Mutating a minibinder against a YCII-related domain-containing protein

The target is a YCII-related domain-containing protein: MKYVILIHSNPQPWGHPTGDYLAEYQDLTQEQRDAIDSDFEKLLGQMQERGELLGGEALGDPTSSKLYNWSSGEATSNDGPYAESNEHLAGFFTIDVESQDRAEEVAAGFAGPGETVELRPIMG

The starting minibinder is: SLRDHQLRRIMMAFKVLAELLKRWIAEGRRNGSLTEEEIRELEEQLARAQEQIAAIEEELRRNQ

The two are predicted to dock like this:
């Protein structure tokens, strides 16, 4: 079963959370930070063993993006990022897993401090 | 920093992807299950993953 893991981040500054979210990370003990890292390393080891990671891309700064809209019979462009979102796509990974429960487990493990992770099934 | 933590997580995932791509290329060559074009496409994807790792490593170095 194939899914995309979409990693969204706050655009100001790029890759950093809001002040509240940053403050929450700073309040973690070193033990809590080490546990987050250890849990993710364990997840990635399982994914490597199972062959669950298919591809991905890390994206550049959303302030460097362009937006194109079809309007009045033509495409017009504006500077990005997409204004209707408070978070912007930082990157994505495609996965192939045995079940939806496993996909949810993987997505939860990818959700780190300062990020919102979206799990979406791939059509097909 | 939080940004550095995020970058390390992403880099670790790309390292896993690179290892999987190496395995699939080697298996596809060994058992003939992949065409030369399919192998070339996987090799391009592997090179891309390695470029992402290098870009993240450089950003982490600059953040020190």
């Amino acid at each position: 079963m194939k899914y995309v893991i979409l990693i969204h981040s706050n655009p100001q500054p790029w890759g950093h959370p809001t002040g509240d979210y940053l403050a929450e990370y700073q309040d973690l003990t070193q033990e809590q930070r080490d546990a987050i890292d250890s849990d993710f390393e364990k997840l990635l080891g399982q994914m490597q063993e199972r062959g669950e990671l298919l591809g991905g891309e890390a994206l550049g700064d959303p302030t460097s993006s362009k937006l194109y809209n079809w309007s009045s019979g033509e495409a017009t462009s504006n500077d990005g990022p997409y204004a209707e979102s408070n978070e912007h796509l930082a990157g994505f990974f495609t996965i192939d897993v045995e079940s939806q429960d496993r996909a949810e487990e993987v997505a939860a493990g990818f959700a780190g401090p300062g990020e919102t992770v979206e799990l979406r099934p791939i059509m097909g | 920093s939080l940004r550095d933590h995020q970058l390390r997580r992403i880099m670790m995932a790309f390292k896993v992807l690179a290892e999987l791509l190496k395995r699939w290329i080697a298996e596809g060559r060994r058992n003939g299950s992949l065409t030369e074009e399919e192998i070339r496409e996987l090799e391009e994807q592997l090179a891309r993953a390695q470029e992402q790792i290098a870009a993240i490593e450089e950003e982490l170095r600059r953040n020190q």

Every structure and binding outcome here is a computed prediction, not a measurement.

Problem. Binder Leu17, in helix 1, rests against target Leu53, Leu54 and Gly55. Does Leu17→Val give better predicted affinity?

Solution. No, far poorer, and the mutant has no reliable bound position. Valine is shorter and less suited to a helix, so it may fail to reach this patch.

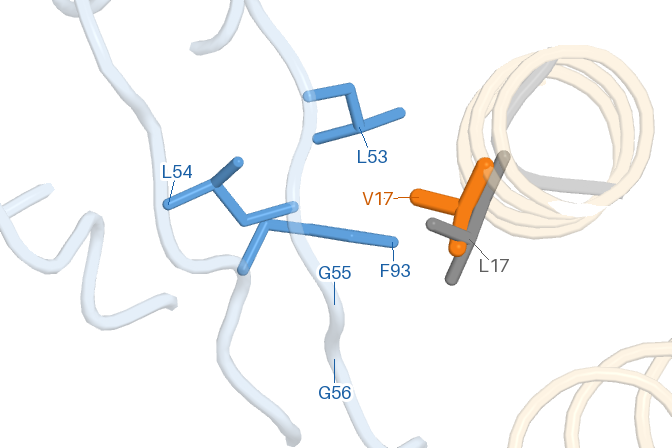
Leu17→Val overlaid on the earlier pose, with the old side chain gray, the new one orange and target residues, including Leu53 and Gly55, blue. Only one of the repeated predictions is pictured each time, with dashes for its possible hydrogen bonds; the text goes by what most predictions agree on, which may be fewer bonds.

Problem. Binder Leu2, at the start of helix 1, touches target Pro17, Leu22, Tyr25 and Pro113. Is predicted binding better after Leu2→Ile, or not?

Solution. It is worse. Isoleucine keeps Leu22 and Tyr25 but loses the prolines, suggesting that shape matters as well as hydrophobicity.

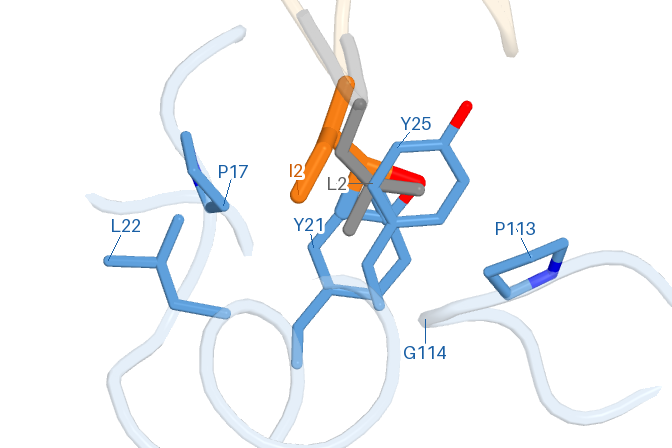
Leu2→Ile near target Pro17, Leu22, Tyr25 and Pro113.

Problem. Return to binder Leu17, against target Leu53 through Gly55. Does Leu17→Tyr improve or worsen modelled binding?

Solution. It worsens it greatly, leaving the docking uncertain. Since both smaller and larger replacements fail, the site probably fits leucine closely.

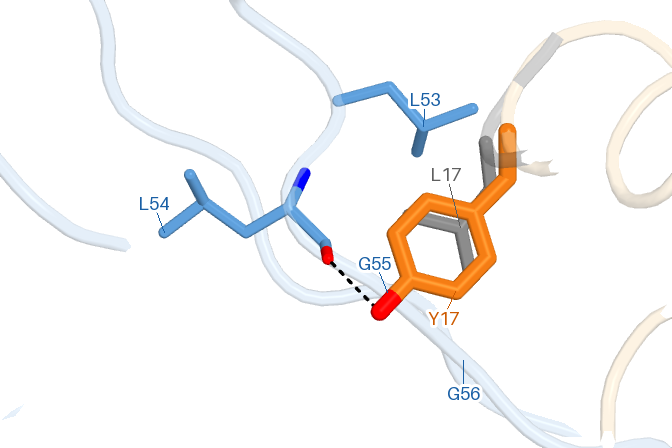
Leu17→Tyr beside target Leu53 through Gly56.

Problem. Binder Leu20, a turn further along, meets target Gln48, Gly51 and Leu53. Would Leu20→Phe be expected to make a better binder?

Solution. No, a much worse one, with no dependable placement. The rigid ring may be too bulky for this target loop.

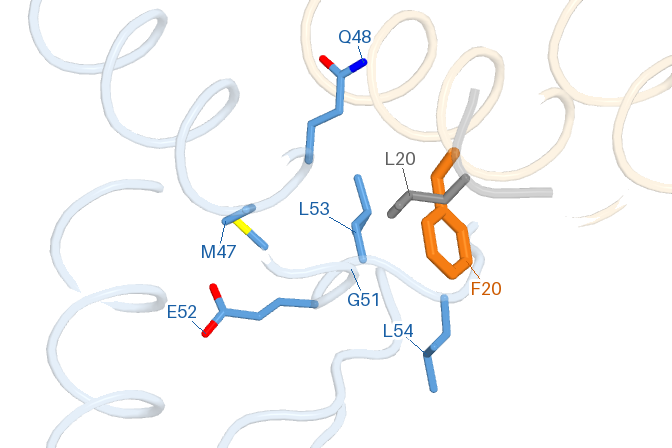
Leu20→Phe near target Gln48, Gly51 and Leu53.

Problem. In binder helix 1, Phe14 covers target Gly56, Glu57, Ala58 and Phe93, while Leu17 covers Leu53 through Gly55. What is Phe14→Ser + Leu17→Tyr likely to do to binding?

Solution. Diminish it sharply, by prediction, and no convincing complex forms. Tyr17 already fails alone, so the serine cannot be judged.

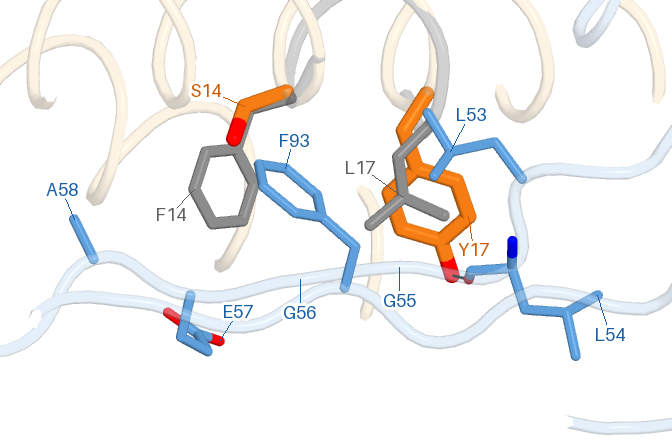
Phe14→Ser + Leu17→Tyr along target Leu53 through Ala58 and Phe93.

Problem. Binder Asp4, early in helix 1, has no lasting target contact. After Asp4→Asn, does predicted binding go down?

Solution. No, it goes up, and this mutant replaces the start as the working design. Asn4 also has no lasting contact, so contacts do not explain the gain. Losing a negative charge might help against this acidic target.

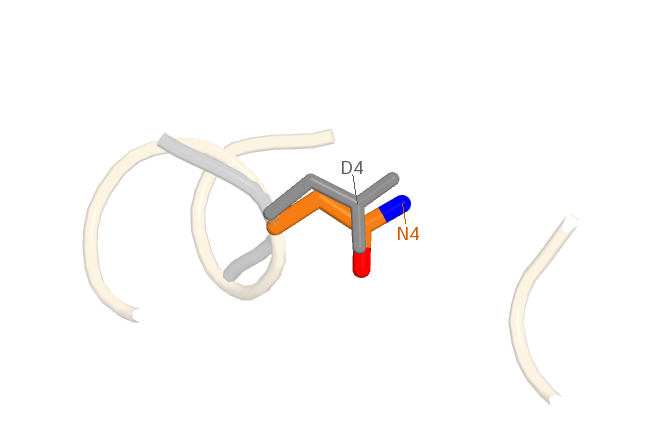
Asp4→Asn, with no target residue close enough to draw.

Problem. Binder Gln52, in helix 2, hydrogen-bonds to target Glu57 and the backbone of Ala58. Does Gln52→Glu give better computed affinity than the working design has?

Solution. No, far poorer, without a trustworthy docking. Glutamate lacks the amide's hydrogen-bond donor and probably repels Glu57.

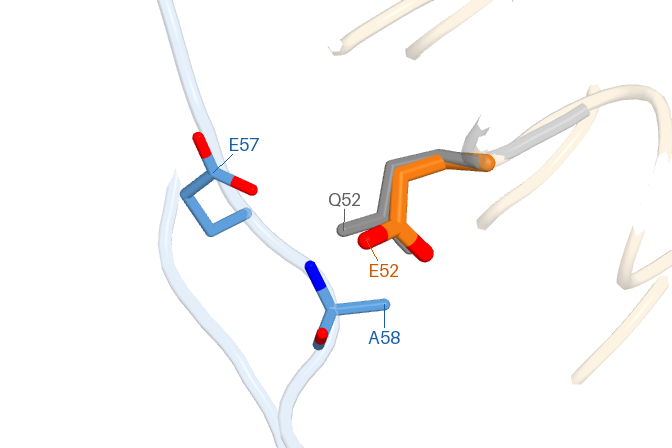
Gln52→Glu overlaid on the earlier pose, by target Glu57 and Ala58.

Problem. Binder Ala13, midway along helix 1, sits against target Phe93 and Phe110. Is modelled binding better after Ala13→Ile, or not?

Solution. It is much worse, and the binder's position becomes unclear. There is probably too little room beside those rings for a branched side chain.

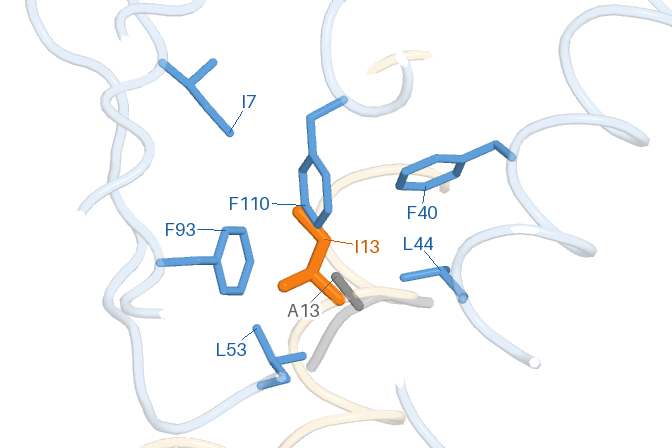
Ala13→Ile overlaid on the earlier pose, by target Phe93 and Phe110.

Problem. Binder Arg3, in helix 1, now has no consistent target partner, while Ala13 meets target Phe93 and Phe110. Does Arg3→Phe + Ala13→Trp improve or worsen predicted binding?

Solution. It worsens it severely, with no reliable complex. Crowding by tryptophan would fit the isoleucine result, although neither mutation is tested alone.

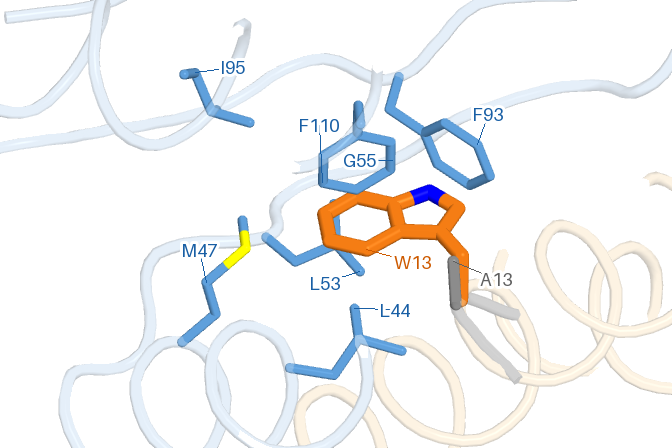
Ala13→Trp overlaid on the earlier pose, by target Leu53, Phe93 and Phe110.

Problem. Binder Gln45, in helix 2, only grazes target Leu54, and Arg3 has no regular partner. Should we expect a better binder from Arg3→Val + Gln45→Tyr?

Solution. No, a far worse one that cannot be placed with confidence. Such sparse contacts do not explain the loss, and either mutation could be responsible.

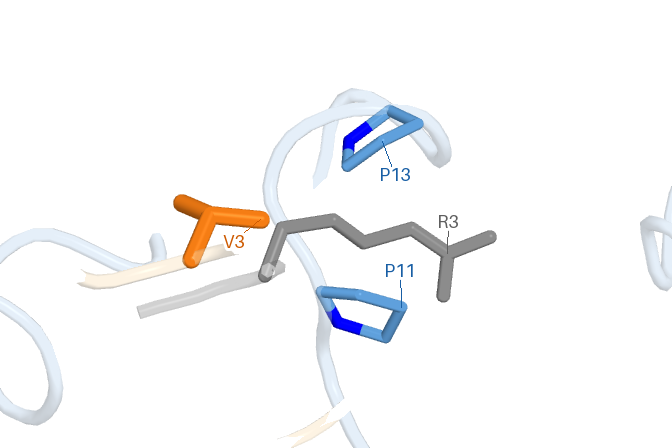
Arg3→Val overlaid on the earlier pose, by target Pro11 and Pro13.

Problem. Binder Phe14 lies over target Gly56 through Ala58 and Phe93, and binder Leu20 meets Gln48, Gly51 and Leu53. What is Phe14→Tyr + Leu20→Ala likely to do?

Solution. Greatly diminish predicted binding, leaving no clear docking. The added hydroxyl may fit poorly, alanine may give up useful packing, or both.

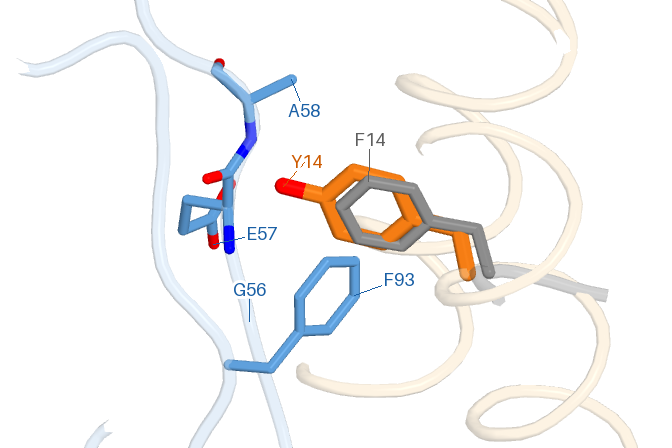
Phe14→Tyr overlaid on the earlier pose, by target Gly56 through Ala58 and Phe93.

Problem. Consider binder Phe14 alone, against target Phe93 and the strand from Gly56 to Ala58. After Phe14→Leu, does computed binding fall?

Solution. No, it rises, and Leu14 joins the working design. Leucine touches only Phe93, but binder Ile10 now reaches target Ala58 and Ala90. Meanwhile, binder Leu17 loses target Leu54, and binder Trp24 loses target Gly51. The smaller hydrophobic side chain may let the helix settle more comfortably against the sheet.

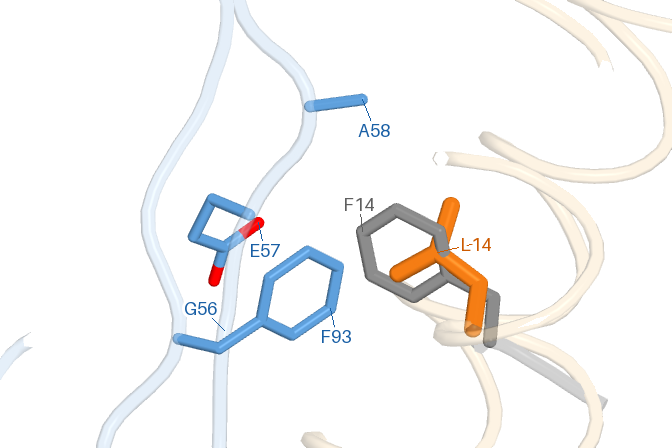
Phe14→Leu near target Gly56 through Ala58 and Phe93.

Problem. Binder Ile10, in helix 1, now touches target Ala58 and Ala90. Does Ile10→Met give better predicted affinity?

Solution. No, about equal, so the working design keeps isoleucine. Methionine retains those partners and adds target Phe93, while binder Gln52 gains packing against target Glu57. Extra contacts need not bring a gain.

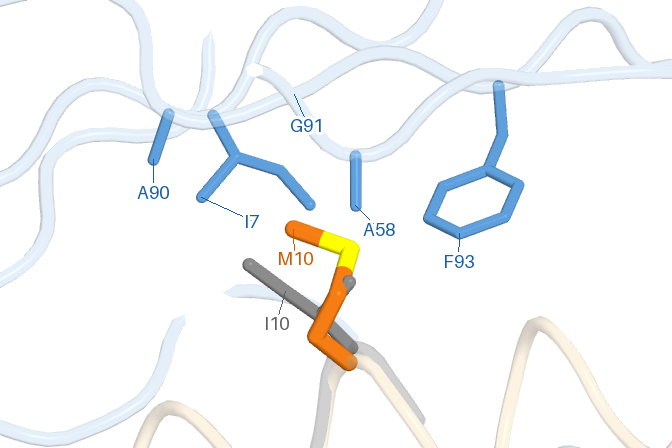
Ile10→Met near target Ala58, Ala90 and Phe93.

Problem. Binder Leu20 still rests on target Gln48, Gly51 and Leu53. Is computed binding better after Leu20→Asn, or not?

Solution. It is worse. Asparagine trades that packing for a hydrogen bond to the Leu53 backbone, apparently a poor exchange. Together with the phenylalanine result, this suggests a need for a medium-sized hydrophobic side chain.

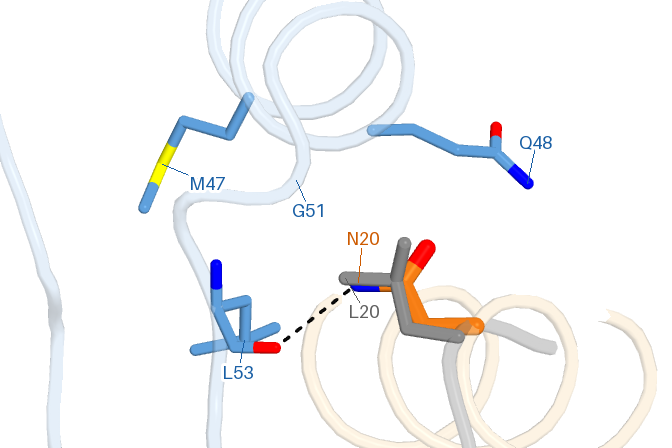
Leu20→Asn near target Gln48, Gly51 and Leu53.

Problem. Binder Arg9, in helix 1, lies against target Phe40 and hydrogen-bonds to the backbones of Gly109 and Phe110. Binder Gln52 bonds to target Glu57 and Ala58. Does Arg9→Asn + Gln52→Tyr improve or worsen modelled binding?

Solution. It worsens it greatly, and no credible arrangement emerges. Asparagine may be too short and tyrosine too bulky to preserve those bonds, but their effects cannot be separated.

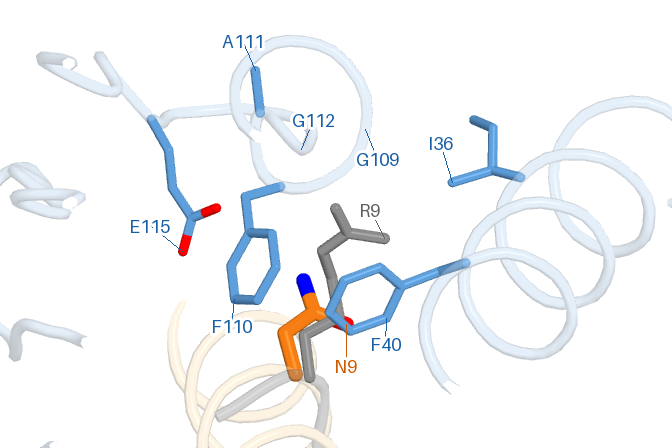
Arg9→Asn overlaid on the earlier pose, by target Phe40, Gly109 and Phe110.

Problem. Binder Ile10 touches target Ala58 and Ala90, and binder Trp24, late in helix 1, leans on target Leu54. Would Ile10→Met + Trp24→Arg be expected to make a better binder?

Solution. Yes, and both enter the working design. Met10 contacts Ala58 and Phe93, while Arg24 hydrogen-bonds to the target backbone at Gly51 and Leu53. Binder Gln45 loses its bond to the Leu54 backbone. Because Met10 alone is neutral, arginine probably supplies the gain, perhaps with methionine's help. Its long side chain suits donating hydrogen bonds to a loop's exposed carbonyls.

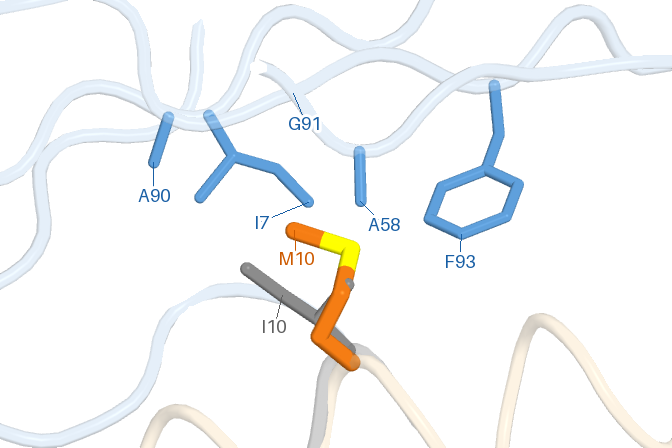
Ile10→Met beside target Ile7, Ala58, Ala90 and Phe93.

Problem. Binder Leu14 touches target Phe93, and binder Arg24 bonds to target Gly51 and Leu53. What is Leu14→Phe + Arg24→Trp likely to do?

Solution. Diminish predicted binding sharply, so the working design stands. Phe14 again covers Gly56 through Ala58 as well as Phe93, and Trp24 touches Gly51 without the backbone bonds. Binder Leu17 regains target Leu54, but Met10 loses Phe93. The earlier gains suggest that both reversals contribute.

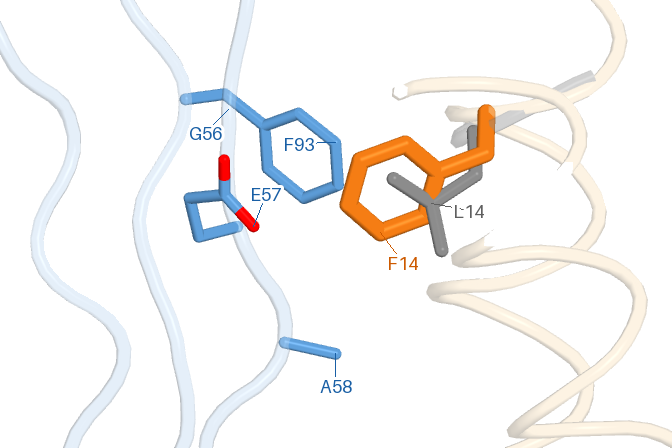
Leu14→Phe near target Gly56 through Ala58 and Phe93.

The best design carries Asp4→Asn + Ile10→Met + Phe14→Leu + Trp24→Arg. It is predicted to bind far better than the start, with a confidently modelled interface.

Its sequence is: SLRNHQLRRMMMALKVLAELLKRRIAEGRRNGSLTEEEIRELEEQLARAQEQIAAIEEELRRNQ

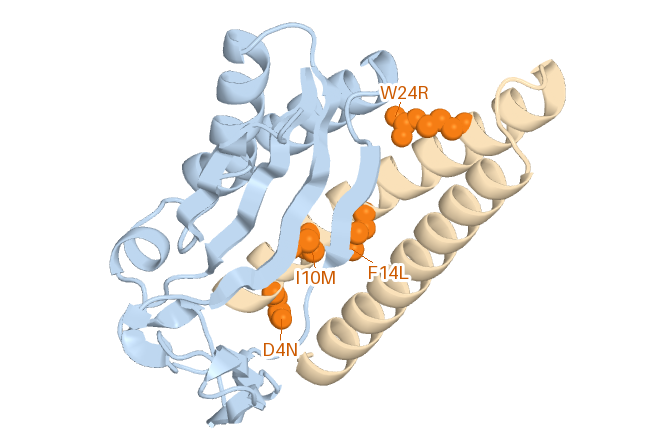
The final complex, with the target pale blue, the binder pale orange and side chains that differ from the start as orange spheres.

What does this target want? The predictions favor a closely fitted hydrophobic face on binder helix 1. That means a small alanine at 13 against target Phe93 and Phe110, leucine over phenylalanine at 14, and leucines at 2, 17 and 20. Position 10 accepts isoleucine or methionine.

Around that face, they favor hydrogen-bond donors: binder Arg9 and Arg24 reaching the target backbone, and Gln52 meeting target Glu57 and Ala58. Away from the contacts, neutral Asn4 is preferred to aspartate. Binder His5, Gln6, Met12 and Val16 also line the modelled interface, and Arg48 forms a salt bridge with target Glu57, though none of these is tested by mutation.

The predictions argue against bulk at 13, a shorter or aromatic residue at 17, an aromatic or small polar residue at 20, and a negative charge facing target Glu57.